Interviewer: The target is primosomal replication protein N from Ectothiorhodospiraceae.

Target sequence: MSDGQTSNRVIFTGVLVDRVSLRESPAGIPIARFALDHQSAQSEAGVPRSQMLRVGVRAAGKALCQGLDRLPAGTPLEVRGYLARSDQREDYKLILCAKRITRLDTTEESHQE

Starting minibinder: SVRETIRRLARLFKRSPLLAIYSFMYRLKNDDSPEVREVVEGLVKGPKKGIVRFAVDNVLKMAKDPDVKRFAKVMKELLNQ

Designer: All structures and outcomes here come from a prediction model, and real binding may differ.

Interviewer: Is p.Leu18Phe/p.Arg27Ala/p.Lys61Gly/p.Met62Glu bad news for binding?

Designer: Yes, predicted binding falls, so the starting design remains the running best. Binder Phe18 gains contact with target Gln39, but position 62 loses it, and Gly61 no longer reaches target Met52. Ala27 also forfeits arginine's salt bridge to target Asp105. That loss may matter, but the edits can't be judged separately.

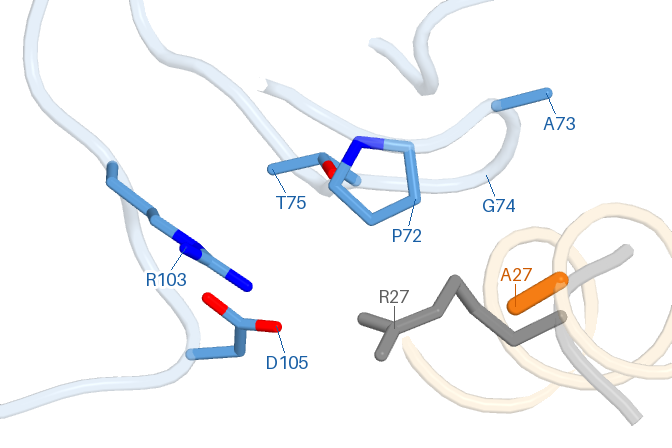
The p.Arg27Ala edit near target Gly74, Arg103 and Asp105, with the old side chain gray, the new one orange and target residues blue. Here and below, any dashes link polar atoms that lie close in one sampled model; the text counts only contacts that most of the models share.

Interviewer: I only have budget for mutants that improve binding. Does p.Ser23Thr qualify?

Designer: It doesn't; predicted binding drops sharply. Ser23, in the binder's second helix, hydrogen-bonds to the backbone of target Gly74 and sits against Pro76. With threonine, no reliable complex emerges. The hydroxyl survives, so I suspect the added methyl group doesn't fit.

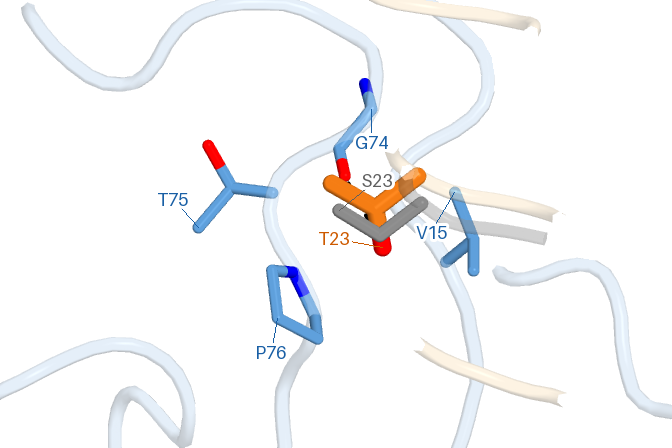
The p.Ser23Thr edit beside target Gly74, Thr75 and Pro76.

Interviewer: Does p.Leu12Lys bring stronger binding than the running best?

Designer: No, it is predicted to be much weaker. Leu12, in the binder's first helix, rests on target Pro76 and Leu104. The lysine mutant can't be placed with confidence, plausibly because a charge suits that nonpolar patch poorly.

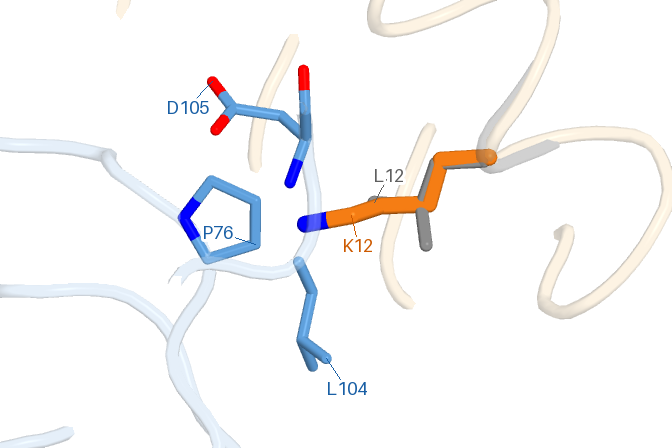
The p.Leu12Lys edit, overlaid on the earlier pose, near target Pro76 and Leu104.

Interviewer: Is p.Glu41Asp likely to hurt the interaction?

Designer: No, it is expected to stay about the same. Neither acid at this position in the binder's third helix has a lasting target contact. Elsewhere, binder Leu18 and Tyr22 pick up contacts without evident benefit, and the edit isn't kept.

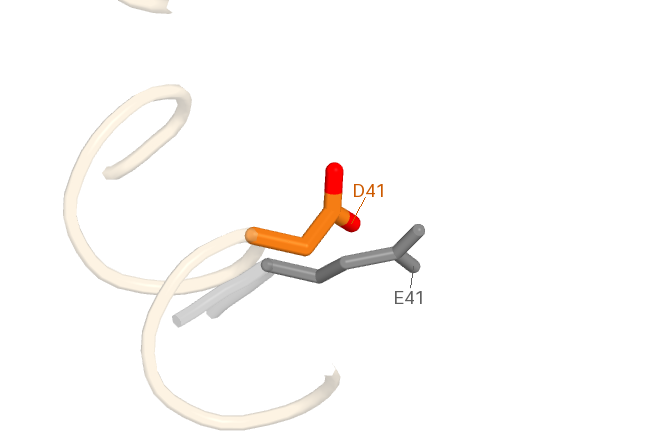
The p.Glu41Asp edit, with no target residue close enough to draw.

Interviewer: Is the binder improved by p.Lys61Tyr?

Designer: It appears not; the prediction hardly moves. Lys61, in the binder's fourth helix, only grazes target Met52, while tyrosine lies against it. Aromatic rings often pair well with methionine, but this pairing brings no clear gain, so lysine stays.

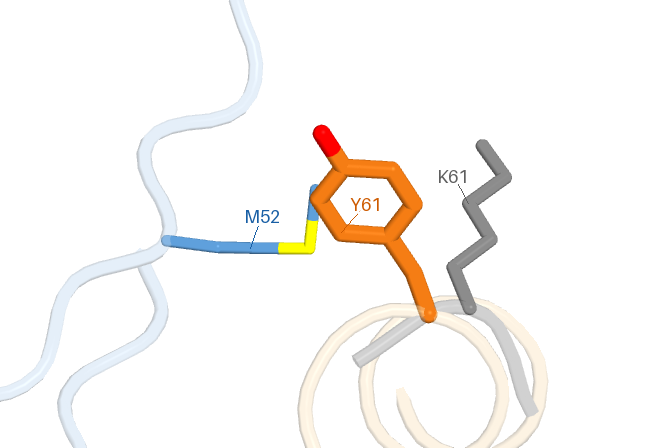
The p.Lys61Tyr edit next to target Met52.

Interviewer: Would p.Leu12Tyr be bad news?

Designer: Yes, expected binding is far worse. Where leucine fits against target Pro76 and Leu104, tyrosine leaves the model without a dependable arrangement. Taken with lysine, this suggests the spot prefers a nonpolar side chain of moderate size.

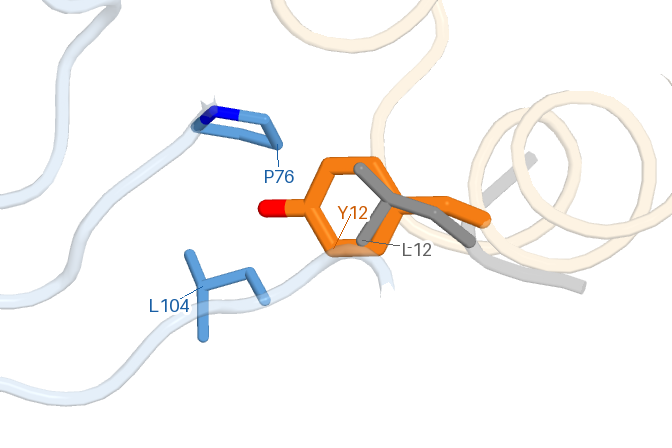
The p.Leu12Tyr edit near target Pro76 and Leu104.

Interviewer: Does p.Arg11Tyr earn a place in my budget?

Designer: It doesn't; predicted binding is essentially flat. Binder Arg11 brushes target Thr107, and tyrosine makes fuller contact. That spot, toward the target's tail, seems to contribute little, and the starting design is still the running best.

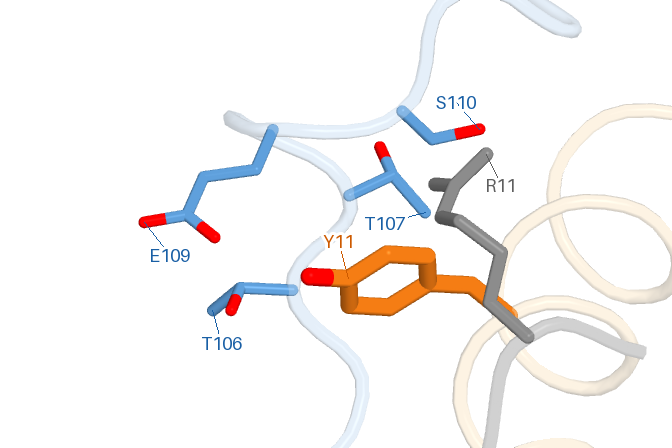
The p.Arg11Tyr edit near target Thr106, Thr107 and Glu109.

Interviewer: Does p.Lys29Pro give stronger binding?

Designer: Yes, the model expects stronger binding, making this the running best. Neither residue in this binder loop holds a target contact. Elsewhere, binder Tyr22 gains contact with target Val15, Tyr26 with Asp37 and Met62 with Leu53, while Arg27 leaves Gly74. Proline restricts the backbone and may help position the second helix, though the contacts don't establish a cause.

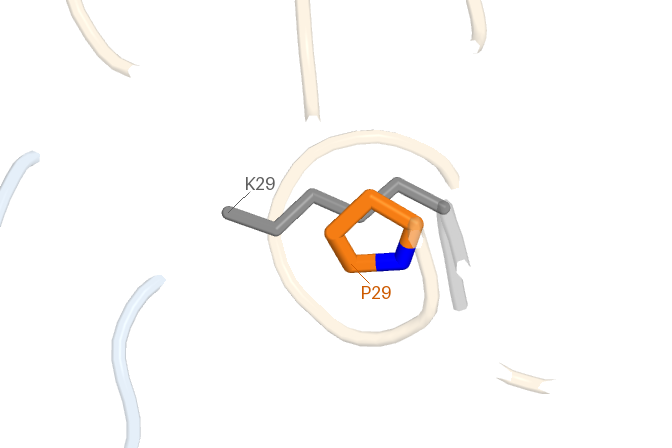
The p.Lys29Pro edit, with no target residue within drawing range.

Interviewer: With Pro29 in place, is p.Ser23Thr likely to hurt?

Designer: Yes, severely, according to the prediction. Serine still bonds to the backbone of target Gly74 beside Pro76, and threonine again yields no trustworthy complex. The repeat supports a tight space that excludes a branched side chain.

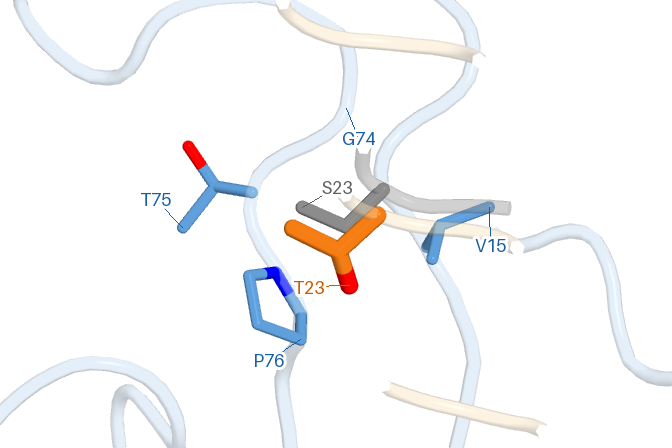
The p.Ser23Thr edit among target Val15, Gly74 and Pro76.

Interviewer: Is the running best improved by p.Tyr26Asp?

Designer: It appears not; modelled binding worsens greatly. Binder Tyr26 covers target Val15, Asp37 and Gly74 and hydrogen-bonds to Asp37. With aspartate, the binder's placement becomes uncertain. Losing the ring and bringing a negative charge near that target acid could both contribute.

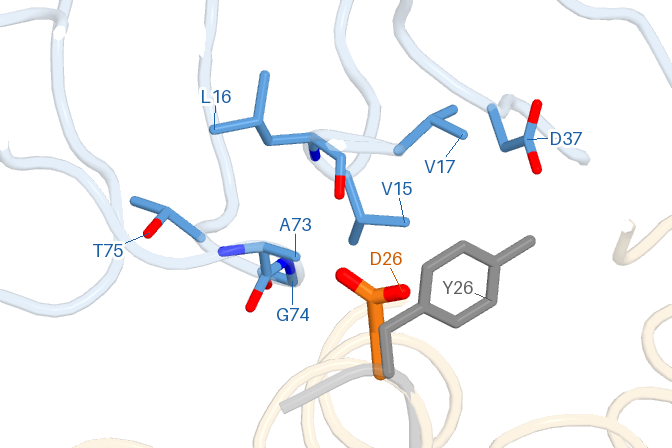
The p.Tyr26Asp edit, overlaid on the earlier pose, near target Val15, Asp37 and Gly74.

Interviewer: Is p.Phe54Met bad news for the binder?

Designer: No, it's very good news: a large predicted gain and a new running best. In the fourth helix, phenylalanine skims target Ser50, and methionine skims both Ser50 and Gln39. More changes nearby: binder Leu18 meets target Gln39, while Tyr22 contacts His38 and hydrogen-bonds to the Gln39 backbone. Perhaps the slimmer, flexible methionine lets its neighbors settle against that strand.

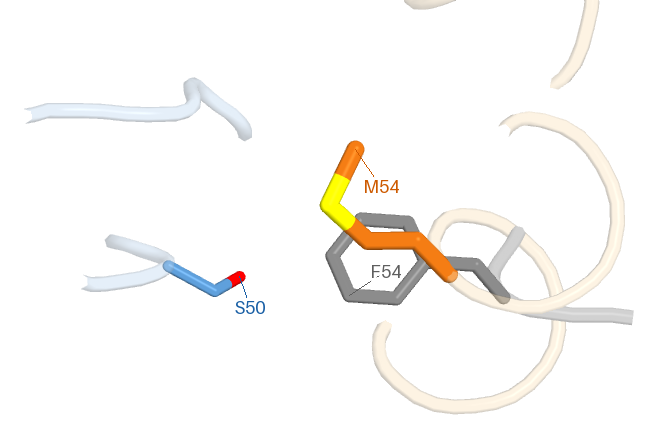
The p.Phe54Met edit beside target Ser50.

Interviewer: On the same budget, does p.Leu18Ile/p.Tyr22Gln/p.Ala63Ser/p.Lys76Leu qualify?

Designer: It qualifies; predicted binding rises, and all these edits enter the running best. Binder Ile18 keeps target Gln39 but releases Ser40. Gln22 retains Val15 and Gln39, giving up His38 and the backbone hydrogen bond. Binder Ser63 lightly touches target Arg54, and position 76 stays off the interface. Binder Tyr26 gains target Val17, while Leu12 loses contact with Leu104, and Lys64 with Arg54. These mixed changes don't explain the gain or single out an edit.

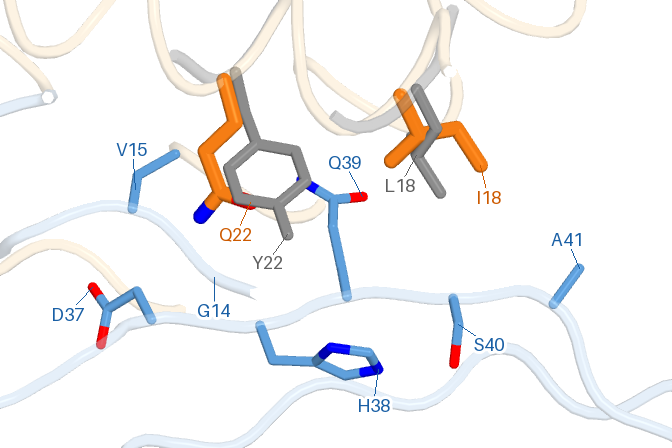
The p.Leu18Ile/p.Tyr22Gln edits near target Val15, His38, Gln39 and Ser40.

Interviewer: Does p.Arg15Gln/p.Leu19Met/p.Tyr26Phe/p.Asn58Gln bind more strongly than that?

Designer: No, computed binding weakens greatly. Binder Gln15 loses arginine's hydrogen bond to the target Leu104 backbone, and Phe26 lacks the hydroxyl that bonded to Asp37. Gln58 trades asparagine's bonds to target Gln39 and Ser50 for one to the His38 backbone. Met19 keeps target Pro76 but exchanges Gly14 for Thr13 and Leu104. The disrupted hydrogen bonds are a plausible cause, though no edit is isolated.

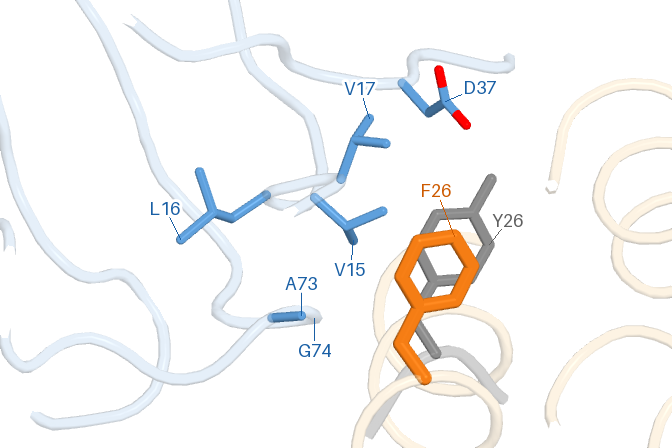
The p.Tyr26Phe edit near target Val15, Val17, Asp37 and Gly74.

Interviewer: Is p.Leu9Lys/p.Leu19Tyr/p.Arg27Leu/p.Met62His likely to hurt the interaction?

Designer: Yes, the expected damage is large. In the running best, binder Leu9 grazes target Asp105, Leu19 nestles against Gly14 and Pro76, Arg27 pairs with Asp105, and Met62 touches Asp37, Met52 and Leu53. The mutant has no convincing docked structure. Tyrosine may crowd position 19 and leucine can't form a salt bridge, but the blame can't be divided.

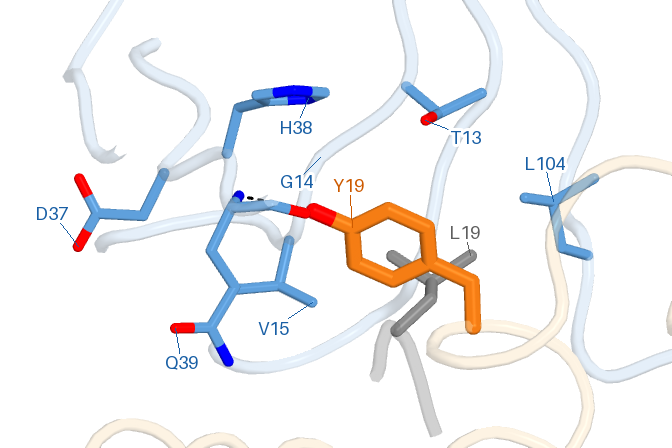
The p.Leu19Tyr edit near target Thr13, Gly14 and Leu104.

Interviewer: Does p.Arg3Glu/p.Arg27Lys/p.Asn58Glu/p.Met62Asn improve the binder?

Designer: It appears not; predicted binding is much poorer. Binder position 3 stays clear of the target, and Lys27 preserves the salt bridge to target Asp105. However, Glu58 loses the hydrogen bonds to target Gln39 and Ser50, and Asn62 keeps Met52 but loses Asp37 and Leu53. I suspect these fourth-helix losses; keeping the salt bridge isn't enough here.

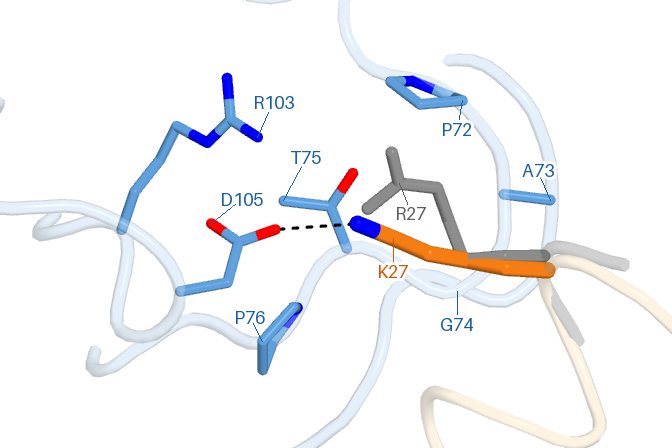
The p.Arg27Lys edit near target Gly74, Arg103 and Asp105.

Interviewer: And is p.Leu19Ala/p.Gln22Arg/p.Met54Lys/p.Asn58Phe bad news?

Designer: Yes, the model expects far weaker binding. Binder Leu19 had contacted target Gly14 and Pro76, while Gln22, Met54 and Asn58 gathered around target Gln39. Now no credible complex forms. Alanine may leave a gap, the new charges may fit poorly, and phenylalanine can't replace asparagine's hydrogen bonds. Any of these could contribute.

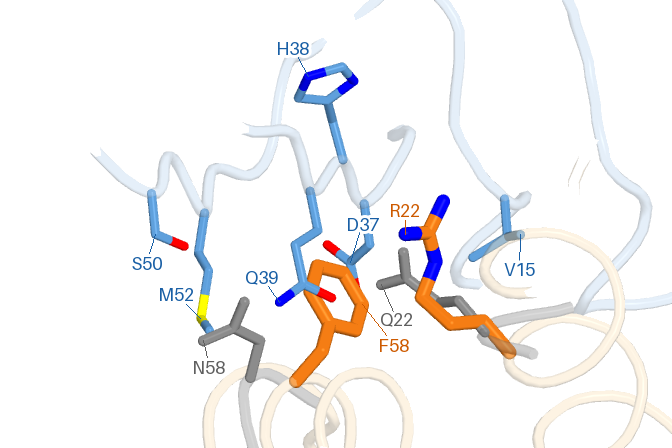
The p.Gln22Arg/p.Asn58Phe edits near target Val15, Gln39, Ser50 and Met52.

Interviewer: Which design comes out best overall?

Designer: The one carrying p.Leu18Ile/p.Tyr22Gln/p.Lys29Pro/p.Phe54Met/p.Ala63Ser/p.Lys76Leu. Its interface is confidently modelled, and it is predicted to bind far better than the start.

Final sequence: SVRETIRRLARLFKRSPILAIQSFMYRLPNDDSPEVREVVEGLVKGPKKGIVRMAVDNVLKMSKDPDVKRFAKVMLELLNQ

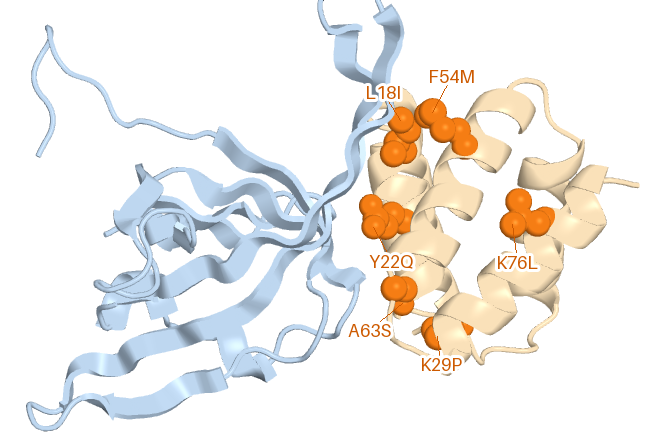
The whole final complex, with the target pale blue, the binder pale orange and side chains that differ from the start as orange spheres.

Interviewer: What does this target want from a binder?

Designer: The predictions favor a close fit around target Gly74, Pro76 and Val15: a medium nonpolar leucine at binder position 12, a small serine at 23 to bond with the backbone, and tyrosine at 26 to cover the surface and bond to target Asp37. They also favor proline in the loop at 29 and flexible methionine at 54, both perhaps acting indirectly.

With evidence only from combined edits, they favor keeping binder Leu19 against target Gly14 and Pro76, Arg15 at the Leu104 backbone, a positive charge at 27 for Asp105, Asn58 bonding to Gln39 and Ser50, and Met62 against Met52 and Leu53.

They argue against lysine or tyrosine at binder position 12, threonine at 23 and aspartate at 26, and show no clear benefit from aromatic rings at 11 or 61.